The target is an alpha/beta hydrolase from Cyanophyceae, possibly a single domain of it: MSQNLSDGERSRLGRVNLDAFFSHLNFLVDNPEAIETIPDNSTVVYQGTGDLWVDAQNANLAAQAIVNGENVHLLYLSDFP

The starting antibody Fv, numbered sequentially along each chain: VH: EVQLVQSGPELKKPGASVKVSCKASGYTLTYVLFNWVRQAPGQGLEWMGWIFTVGSPLTYADDFKGRFVFSLDTSVSTAYLQISSLKAEDTAVYYCERIRQTENWGQGTLVTVSS VL: DIQVTQSPSSLSASVGDRVTITCITSTDISNKLNWYQQKPGKVPKLLISGGSTLQPGVPSRFSGSGSGTDFTLTISSLQPEDVATYYCLQKQNYSLTFGQGTKVEIK

This is the structural model for those sequences.
């Protein structure tokens, strides 16, 4: 992953992804069976955040996880409105 | 399943500092929220706050704003809790808890502050 | 901040007894409440998530009910291995609050 993000870009990446993360956790509280759709031992990476730049950065996170030997599971925010 | 391994027990004098580590083995640290929880001897569980891996946003519970600092070193998959200006009342077990889609707890780190 | 009131603070019961522990929150938290068991010298263990969802490997004698502000953990038939302290945790907006705990002992 590139380490050349400005402080503003890092904050944007963090805020958008944190909001997606909390939305996903809240969805799982209300829909506990949905955990079965996420492969065991996978690294979840969000897409469809509404911020195209963040989506691109998340694609880079997914690529880095693959290089590190992890199974990546892409999760679209539309799947847990 | 990933284990969280915390650093060993600490014996400190008042005024010193301590840094507790919490290592998540086996994964890139993406989309992980680390909670820190304190338990003083004979007392209940107390939420201290969290830090998120992407972009490192964080929050501290009101009672833990000040001398308590959360940080991450993603190159070694490790979250840290640093406590400065230690007081006797900081004597407690400090737990880290990892939240993804499920949750995992570290084994706890006893910090003892005694003159 | 959301306040959580857990009761009782301790109880003593016989093997086979039905045990009930309650948590009441200062505001509506929907179903965003977890129950934890902590045995002496051990890390907390998640028993119930979302108010009522039993975690894998947790005996079926444990159940959770309630939503909004009033939540209950029930042990239908207390066993010796259930001696522990139990905590609820509200997770609304991920600004968390533990209940003060309930110590359960065998008479």
């Amino acid at each position: 992953m590139s380490q050349n993000l400005s402080d503003g870009e890092r904050s944007r990446l963090g805020r958008v992804n944190l909001d997606a993360f909390f939305s996903h956790l809240n969805f799982l509280v209300d829909n506990p069976e949905a955990i079965e759709t996420i492969p065991d031992n996978s690294t979840v990476v969000y897409q469809g955040t509404g911020d195209l730049w963040v989506d691109a950065q998340n694609a880079n996170l997914a690529a880095q996880a693959i290089v590190n030997g992890e199974n990546v599971h892409l999760l679209y925010l539309s799947d847990f409105p | 399943e990933v284990q969280l391994v915390q650093s060993g027990p600490e014996l400190k004098k008042p005024g010193a500092s301590v840094k507790v580590s919490c290592k998540a083995s086996g994964y890139t640290l993406t989309y992980v929220l680390f909670n820190w929880v304190r338990q003083a001897p004979g007392q209940g569980l107390e939420w201290m706050g969290w830090i998120f891996t992407v972009g490192s946003p964080l929050t501290y519970a009101d009672d833990f704003k000040g001398r308590f600092v959360f940080s991450l070193d993603t190159s070694v998959s490790t979250a840290y809790l640093q406590i400065s200006s230690l007081k006797a009342e900081d004597t407690a077990v400090y737990y880290c808890e990892r939240i993804r889609q499920t949750e995992n707890w570290g084994q706890g780190t006893l910090v003892t502050v005694s003159s | 901040d959301i306040q959580v009131t857990q009761s009782p603070s301790s109880l003593s019961a016989s093997v086979g007894d039905r045990v009930t522990i309650t948590c009441i929150t200062s505001t509506d938290i929907s179903n965003k409440l977890n129950w934890y068991q902590q045995k002496p010298g051990k890390v907390p263990k998640l028993l119930i998530s979302g108010g009522s969802t039993l975690q894998p490997g947790v005996p079926s004698r444990f159940s959770g009910s309630g939503s909004g502000t009033d939540f209950t953990l029930t042990i239908s038939s207390l066993q010796p291995e259930d001696v522990a302290t139990y905590y609820c945790l509200q997770k609304q907006n991920y600004s968390l609050t533990f209940g003060q705990g309930t110590k359960v002992e065998i008479k």

All structures and binding outcomes here are computed predictions, not measurements.

## Mutant 1: heavy 28 and 50

From what the model says, heavy T28S with heavy W50A likely has little effect on binding. S28 keeps a hydroxyl and its hydrogen bond to target E70, and also packs against target T43. A50 loses the tryptophan's contacts with target L18 and F22, while heavy I99 picks up target F21. Gains may offset losses, and the starting design remains the running best.

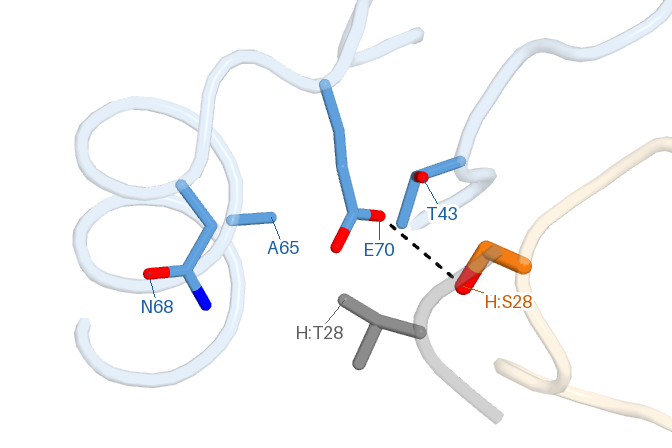
Heavy T28S near target T43 and E70, with the old side chain gray, the new one orange and target residues blue. In every panel, a dashed line is a polar contact in that particular model; a bond that most other predictions lack is treated as absent in the text.

## Mutant 2: light 32 and 50

For light K32R with light G50Y, the predicted verdict is strongly destabilizing for binding. R32 hydrogen-bonds to target N26, where lysine only packed, and both new side chains press on target V29. However, light N31 loses its hydrogen bond to target D30. Two larger residues may crowd this stretch of helix.

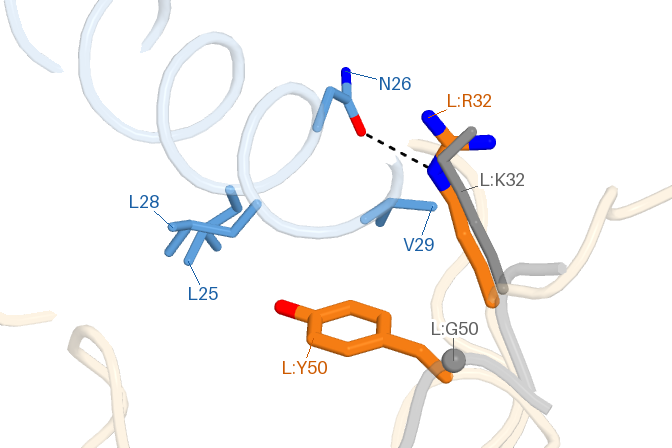
Light K32R and G50Y near target N26 and V29.

## Mutant 3: heavy 33 and light 94

After heavy L33R and light Y94L, predicted binding is sharply reduced. The original residues cover a hydrophobic patch, heavy L33 on target F21 and F22, and light Y94 on target F22 and L25. The mutant has no reliable placement. Burying a charge there could be costly, as could losing the ring, but the swaps cannot be separated.

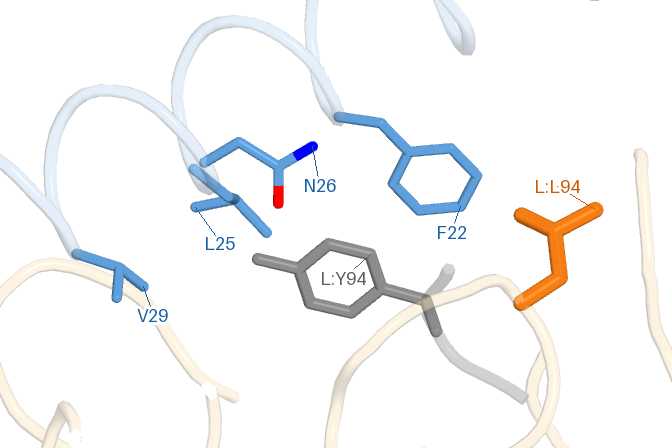
Light Y94L, laid onto the earlier pose, near target F22 and L25.

## Mutant 4: light 94

Light Y94F is predicted to weaken binding greatly. The antibody adopts a different pose, with F94 against target Q64 instead of F22 and L25. Only a hydroxyl is removed, and it had no evident hydrogen bond to the target, so the contacts do not explain the shift.

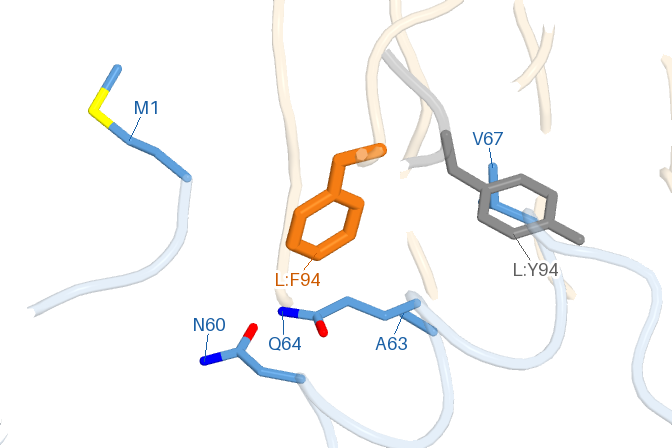
Light Y94F near target Q64, with the old binder laid onto the new pose.

## Mutant 5: light 32

According to the model, light K32W likely diminishes binding. Tryptophan packs against target N26 as lysine did, and heavy T30 gains a hydrogen bond to the backbone of target V44. These contacts show no clear penalty, though a flexible, charged side chain may suit this polar neighbor better than a bulky ring.

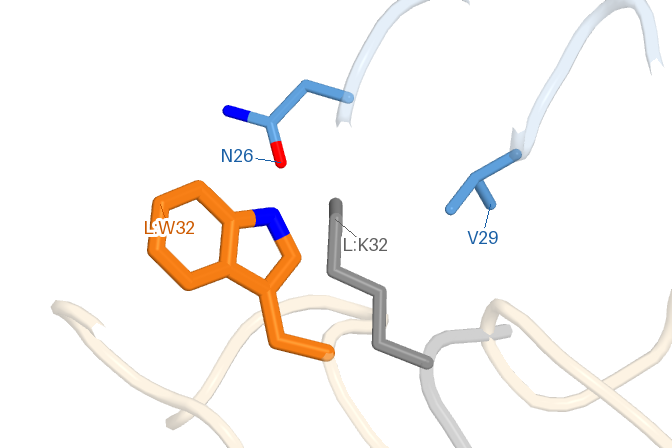
Light K32W near target N26 and V29.

## Mutant 6: heavy 28 and 31

The swaps heavy T28E and heavy Y31F are computed to be strongly destabilizing for binding. T28 hydrogen-bonded to target E70, and Y31 to target N17 and N58 while lying along the target's V44–Y46 strand. In the altered pose, E28 has no lasting contact and F31 meets target I66 and L74. Repulsion from target E70 and the missing tyrosine hydroxyl are both plausible causes.

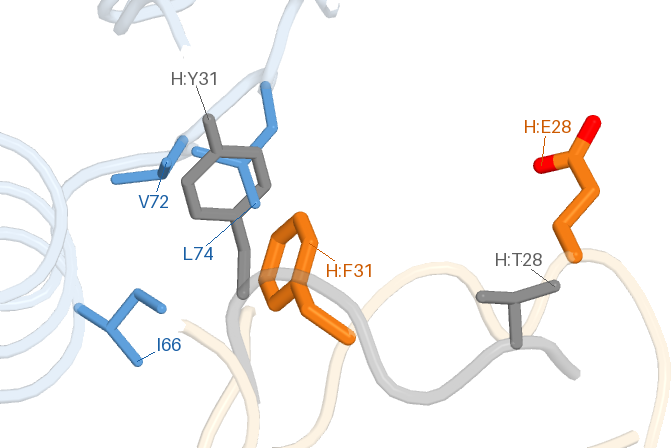
Heavy Y31F and T28E near target I66 and L74, with the old binder laid onto the new pose.

## Mutant 7: heavy 27

With heavy Y27R, predicted binding is reduced. Arginine packs against target N41, which tyrosine only grazed, so the contacts do not account for the loss. An aromatic residue here often supports the first heavy-chain loop, and that support may be missed.

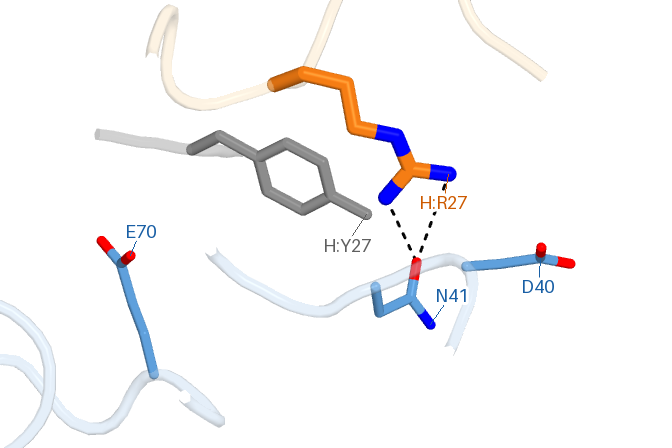
Heavy Y27R near target D40, N41 and E70.

## Mutant 8: light 31 and 94

Light N31T with light Y94H is expected to weaken binding. The shorter T31 merely brushes target V29 and D30, losing asparagine's hydrogen bond to the latter. H94 keeps target F22 but no longer reaches L25. Either loss could matter, and the starting design is still the running best.

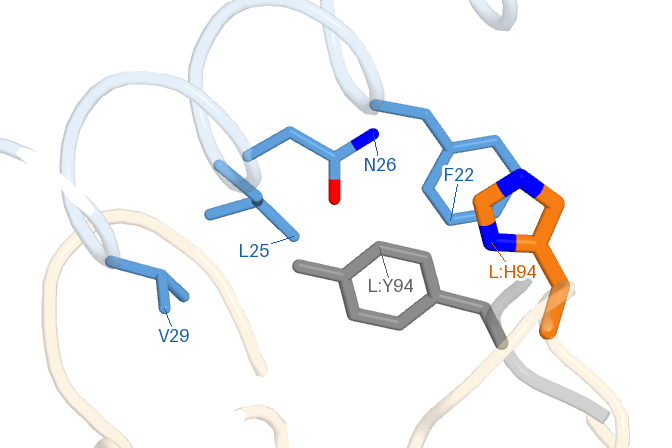
Light Y94H near target F22 and L25.

## Mutant 9: heavy 52 and 101

From what the model says, heavy F52Y with heavy Q101I likely enhances binding. Y52 retains the ring's packing on target N17, L18 and F21. I101 keeps the hydrophobic target residues L28, I35 and I38 but leaves H24.

Elsewhere, heavy I99 gains target F21, heavy R100 gains a hydrogen bond to target S42, and heavy Y31 packs on target N58 while losing its bond to N17. The benefit may come from this wider adjustment. Both swaps enter the running best.

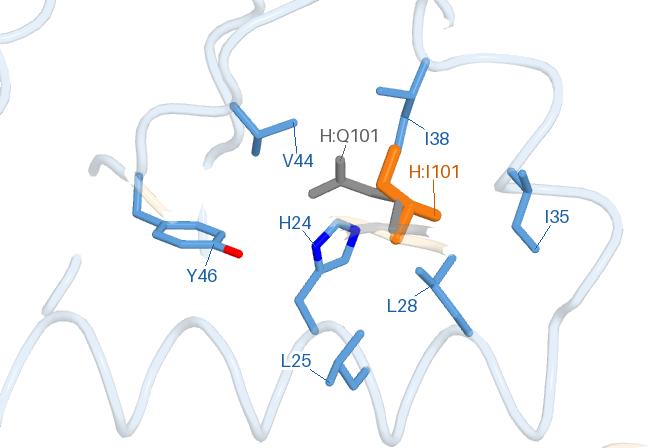
Heavy Q101I near target H24, L28, I35 and I38.

## Mutant 10: heavy 31

For heavy Y31L, the predicted verdict is destabilizing for binding. Tyrosine spanned target V44, V45, Y46, N58 and L61 and hydrogen-bonded to N58, whereas leucine touches only target N17 and V45. Heavy R100 also loses a bond to target S42. Leucine seems to give up reach without offering a polar contact in return.

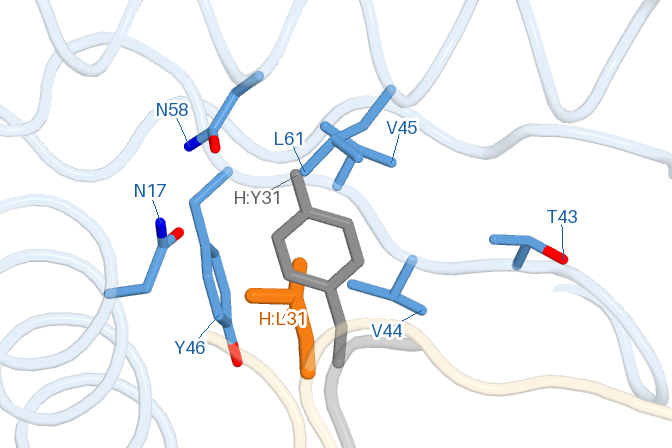
Heavy Y31L near target N17, V45, Y46 and N58.

## Mutant 11: heavy 50

After heavy W50I, predicted binding falls steeply, and no dependable pose emerges. The tryptophan had covered target L18 and F22. Lost packing alone is an incomplete explanation, since alanine was tolerated alongside heavy T28S in the starting design. Isoleucine's branched shape or the changed background may matter.

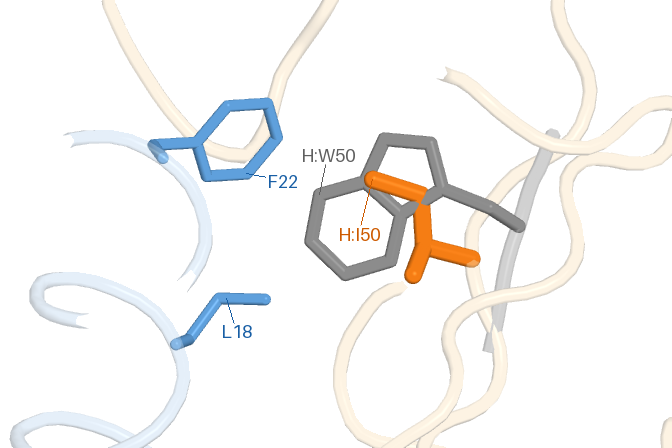
Heavy W50I near target L18 and F22.

## Mutant 12: heavy 55

Heavy G55K is predicted to weaken binding greatly, leaving the antibody's placement uncertain. Glycine sat lightly against target M1, R10 and G14. Lysine may lack room, repel target R10, or strain a loop that relies on glycine's backbone freedom.

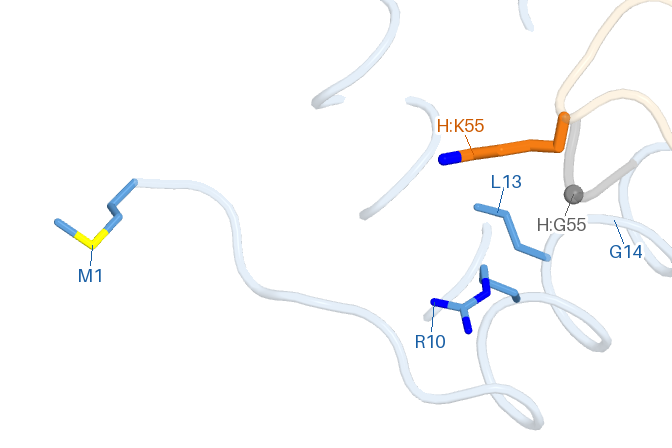
Heavy G55K near target M1, R10 and G14.

## Mutant 13: heavy 31 and 52

According to the model, heavy Y31L with heavy Y52F likely leaves binding about the same. L31 again lacks the bond to target N58, and heavy R100 again loses one to target S42, but the leucine now reaches target Y46. F52 packs on target N17, L18 and F21 just as tyrosine did. Since Y31L alone fared worse, phenylalanine appears to compensate in this setting. Neither swap is kept.

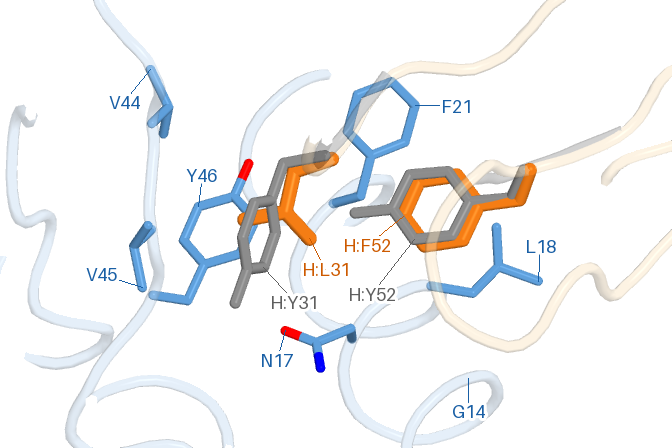
Heavy Y31L and Y52F near target N17, L18, F21 and Y46.

## Mutant 14: heavy 99

The swap heavy I99M is computed to be destabilizing for binding. Methionine adds target F22 to isoleucine's contacts with F21 and L25. Meanwhile, heavy Y31, P57 and T102 lose their packing on target L61, L18 and I35, respectively. The longer side chain may improve its own reach at the expense of the overall fit.

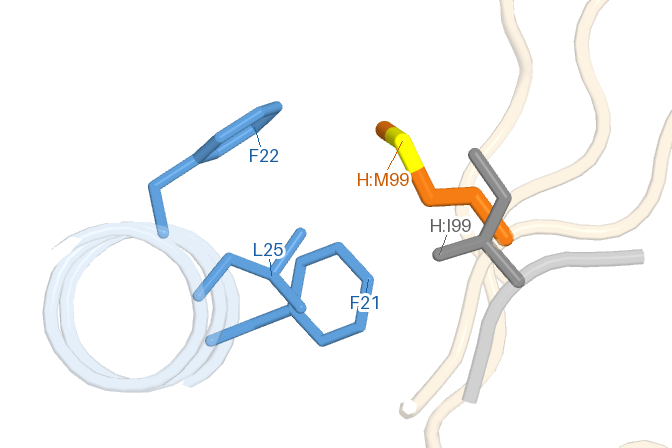
Heavy I99M near target F21, F22 and L25.

## Mutant 15: heavy 53

With heavy T53G, predicted binding is essentially unchanged. Neither residue makes lasting contact with the target, which probably explains the tolerance. Heavy I101 gains target V44 without evident benefit, and mutant 9 remains the running best.

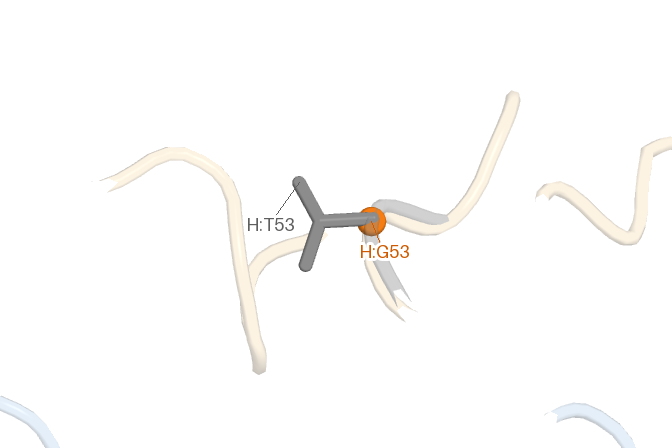
Heavy T53G, with no target residue close enough to be drawn.

## Mutant 16: heavy 28 and 31

Heavy T28I with heavy Y31N is predicted to strengthen binding. I28 gives up the hydrogen bond to target E70 but packs across target N41, S42, T43 and E70. N31 trades tyrosine's broad coverage and bond to target N58 for a hydrogen bond to the backbone of target V44, while still touching Y46. An amide can pair with a strand's backbone in a way leucine cannot.

Heavy Y52 also gains a bond to the backbone of target N17, although heavy R100 loses one to target S42. Neither swap can be credited alone, and both join the running best.

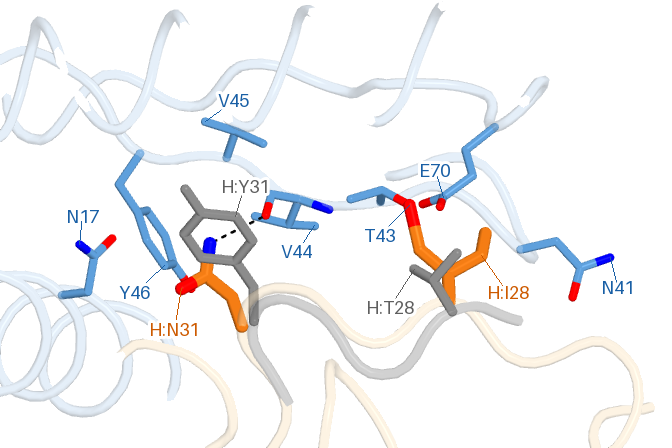
Heavy Y31N and T28I near target T43, V44, Y46 and E70.

## Mutant 17: heavy 101

From what the model says, heavy I101Q likely enhances binding. The restored glutamine lacks isoleucine's contact with target L28 but still packs on I35 and I38, and its amide hydrogen-bonds to target D40 and the I38 backbone. Heavy R100 regains its bond to target S42 and packs on V44. Glutamine seems suited to this junction of hydrophobic surface and polar loop. It lacked these bonds in the starting design, so its value probably depends on the other swaps. This mutant becomes the running best.

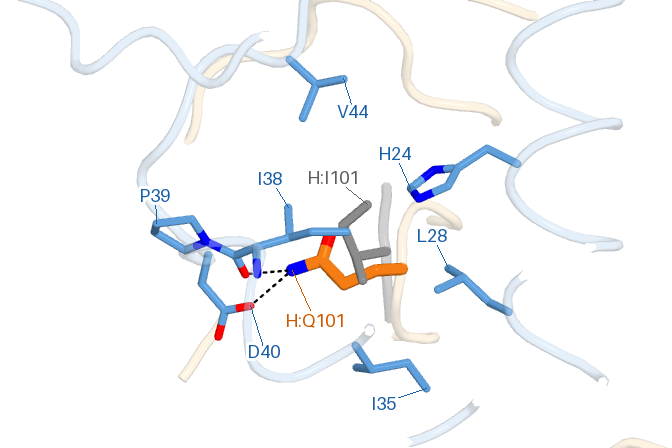
Heavy I101Q near target I35, I38 and D40.

## What the predictions favor

The best design overall carries heavy T28I, Y31N and F52Y. It has a confidently modelled interface and is predicted to bind far better than the starting design.

Its sequence is: VH: EVQLVQSGPELKKPGASVKVSCKASGYILTNVLFNWVRQAPGQGLEWMGWIYTVGSPLTYADDFKGRFVFSLDTSVSTAYLQISSLKAEDTAVYYCERIRQTENWGQGTLVTVSS VL: DIQVTQSPSSLSASVGDRVTITCITSTDISNKLNWYQQKPGKVPKLLISGGSTLQPGVPSRFSGSGSGTDFTLTISSLQPEDVATYYCLQKQNYSLTFGQGTKVEIK

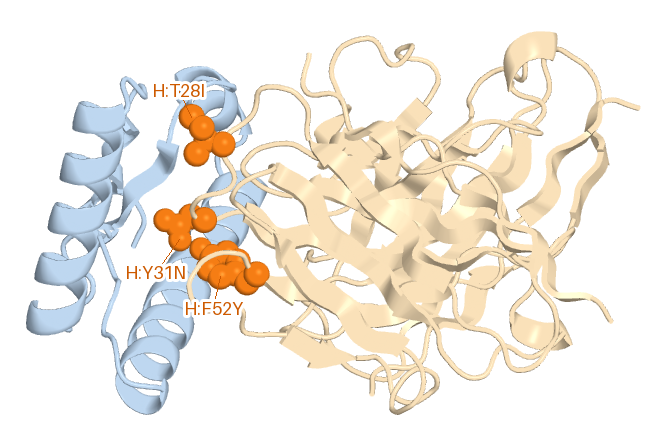
The final complex, with the target pale blue, the binder pale orange and side chains that differ from the start as orange spheres.

The predictions favor hydrophobic and aromatic cover for the target's helical face around L18, F21 and F22, supplied by heavy L33, W50, Y52 and I99 and light Y94. Heavy 52 accepts either phenylalanine or tyrosine, whereas every mutant that replaces light Y94 fares worse.

Along the target's I38–V44 loop and strand, they favor side chains that can hydrogen-bond to backbone: amides at heavy 31 and 101 and arginine at heavy 100, with I28 packing nearby. On the light chain, they favor keeping N31 against target D30 and K32 against target N26.

The swaps to avoid are lysine at heavy G55, isoleucine at heavy W50, methionine at heavy I99, arginine at heavy Y27 and bulkier residues at light K32. Paired swaps also cast suspicion on charges beside target F21 and F22 and on an acid beside target E70. An added contact often accompanies weaker predicted binding, so each swap is best judged by how the whole interface responds.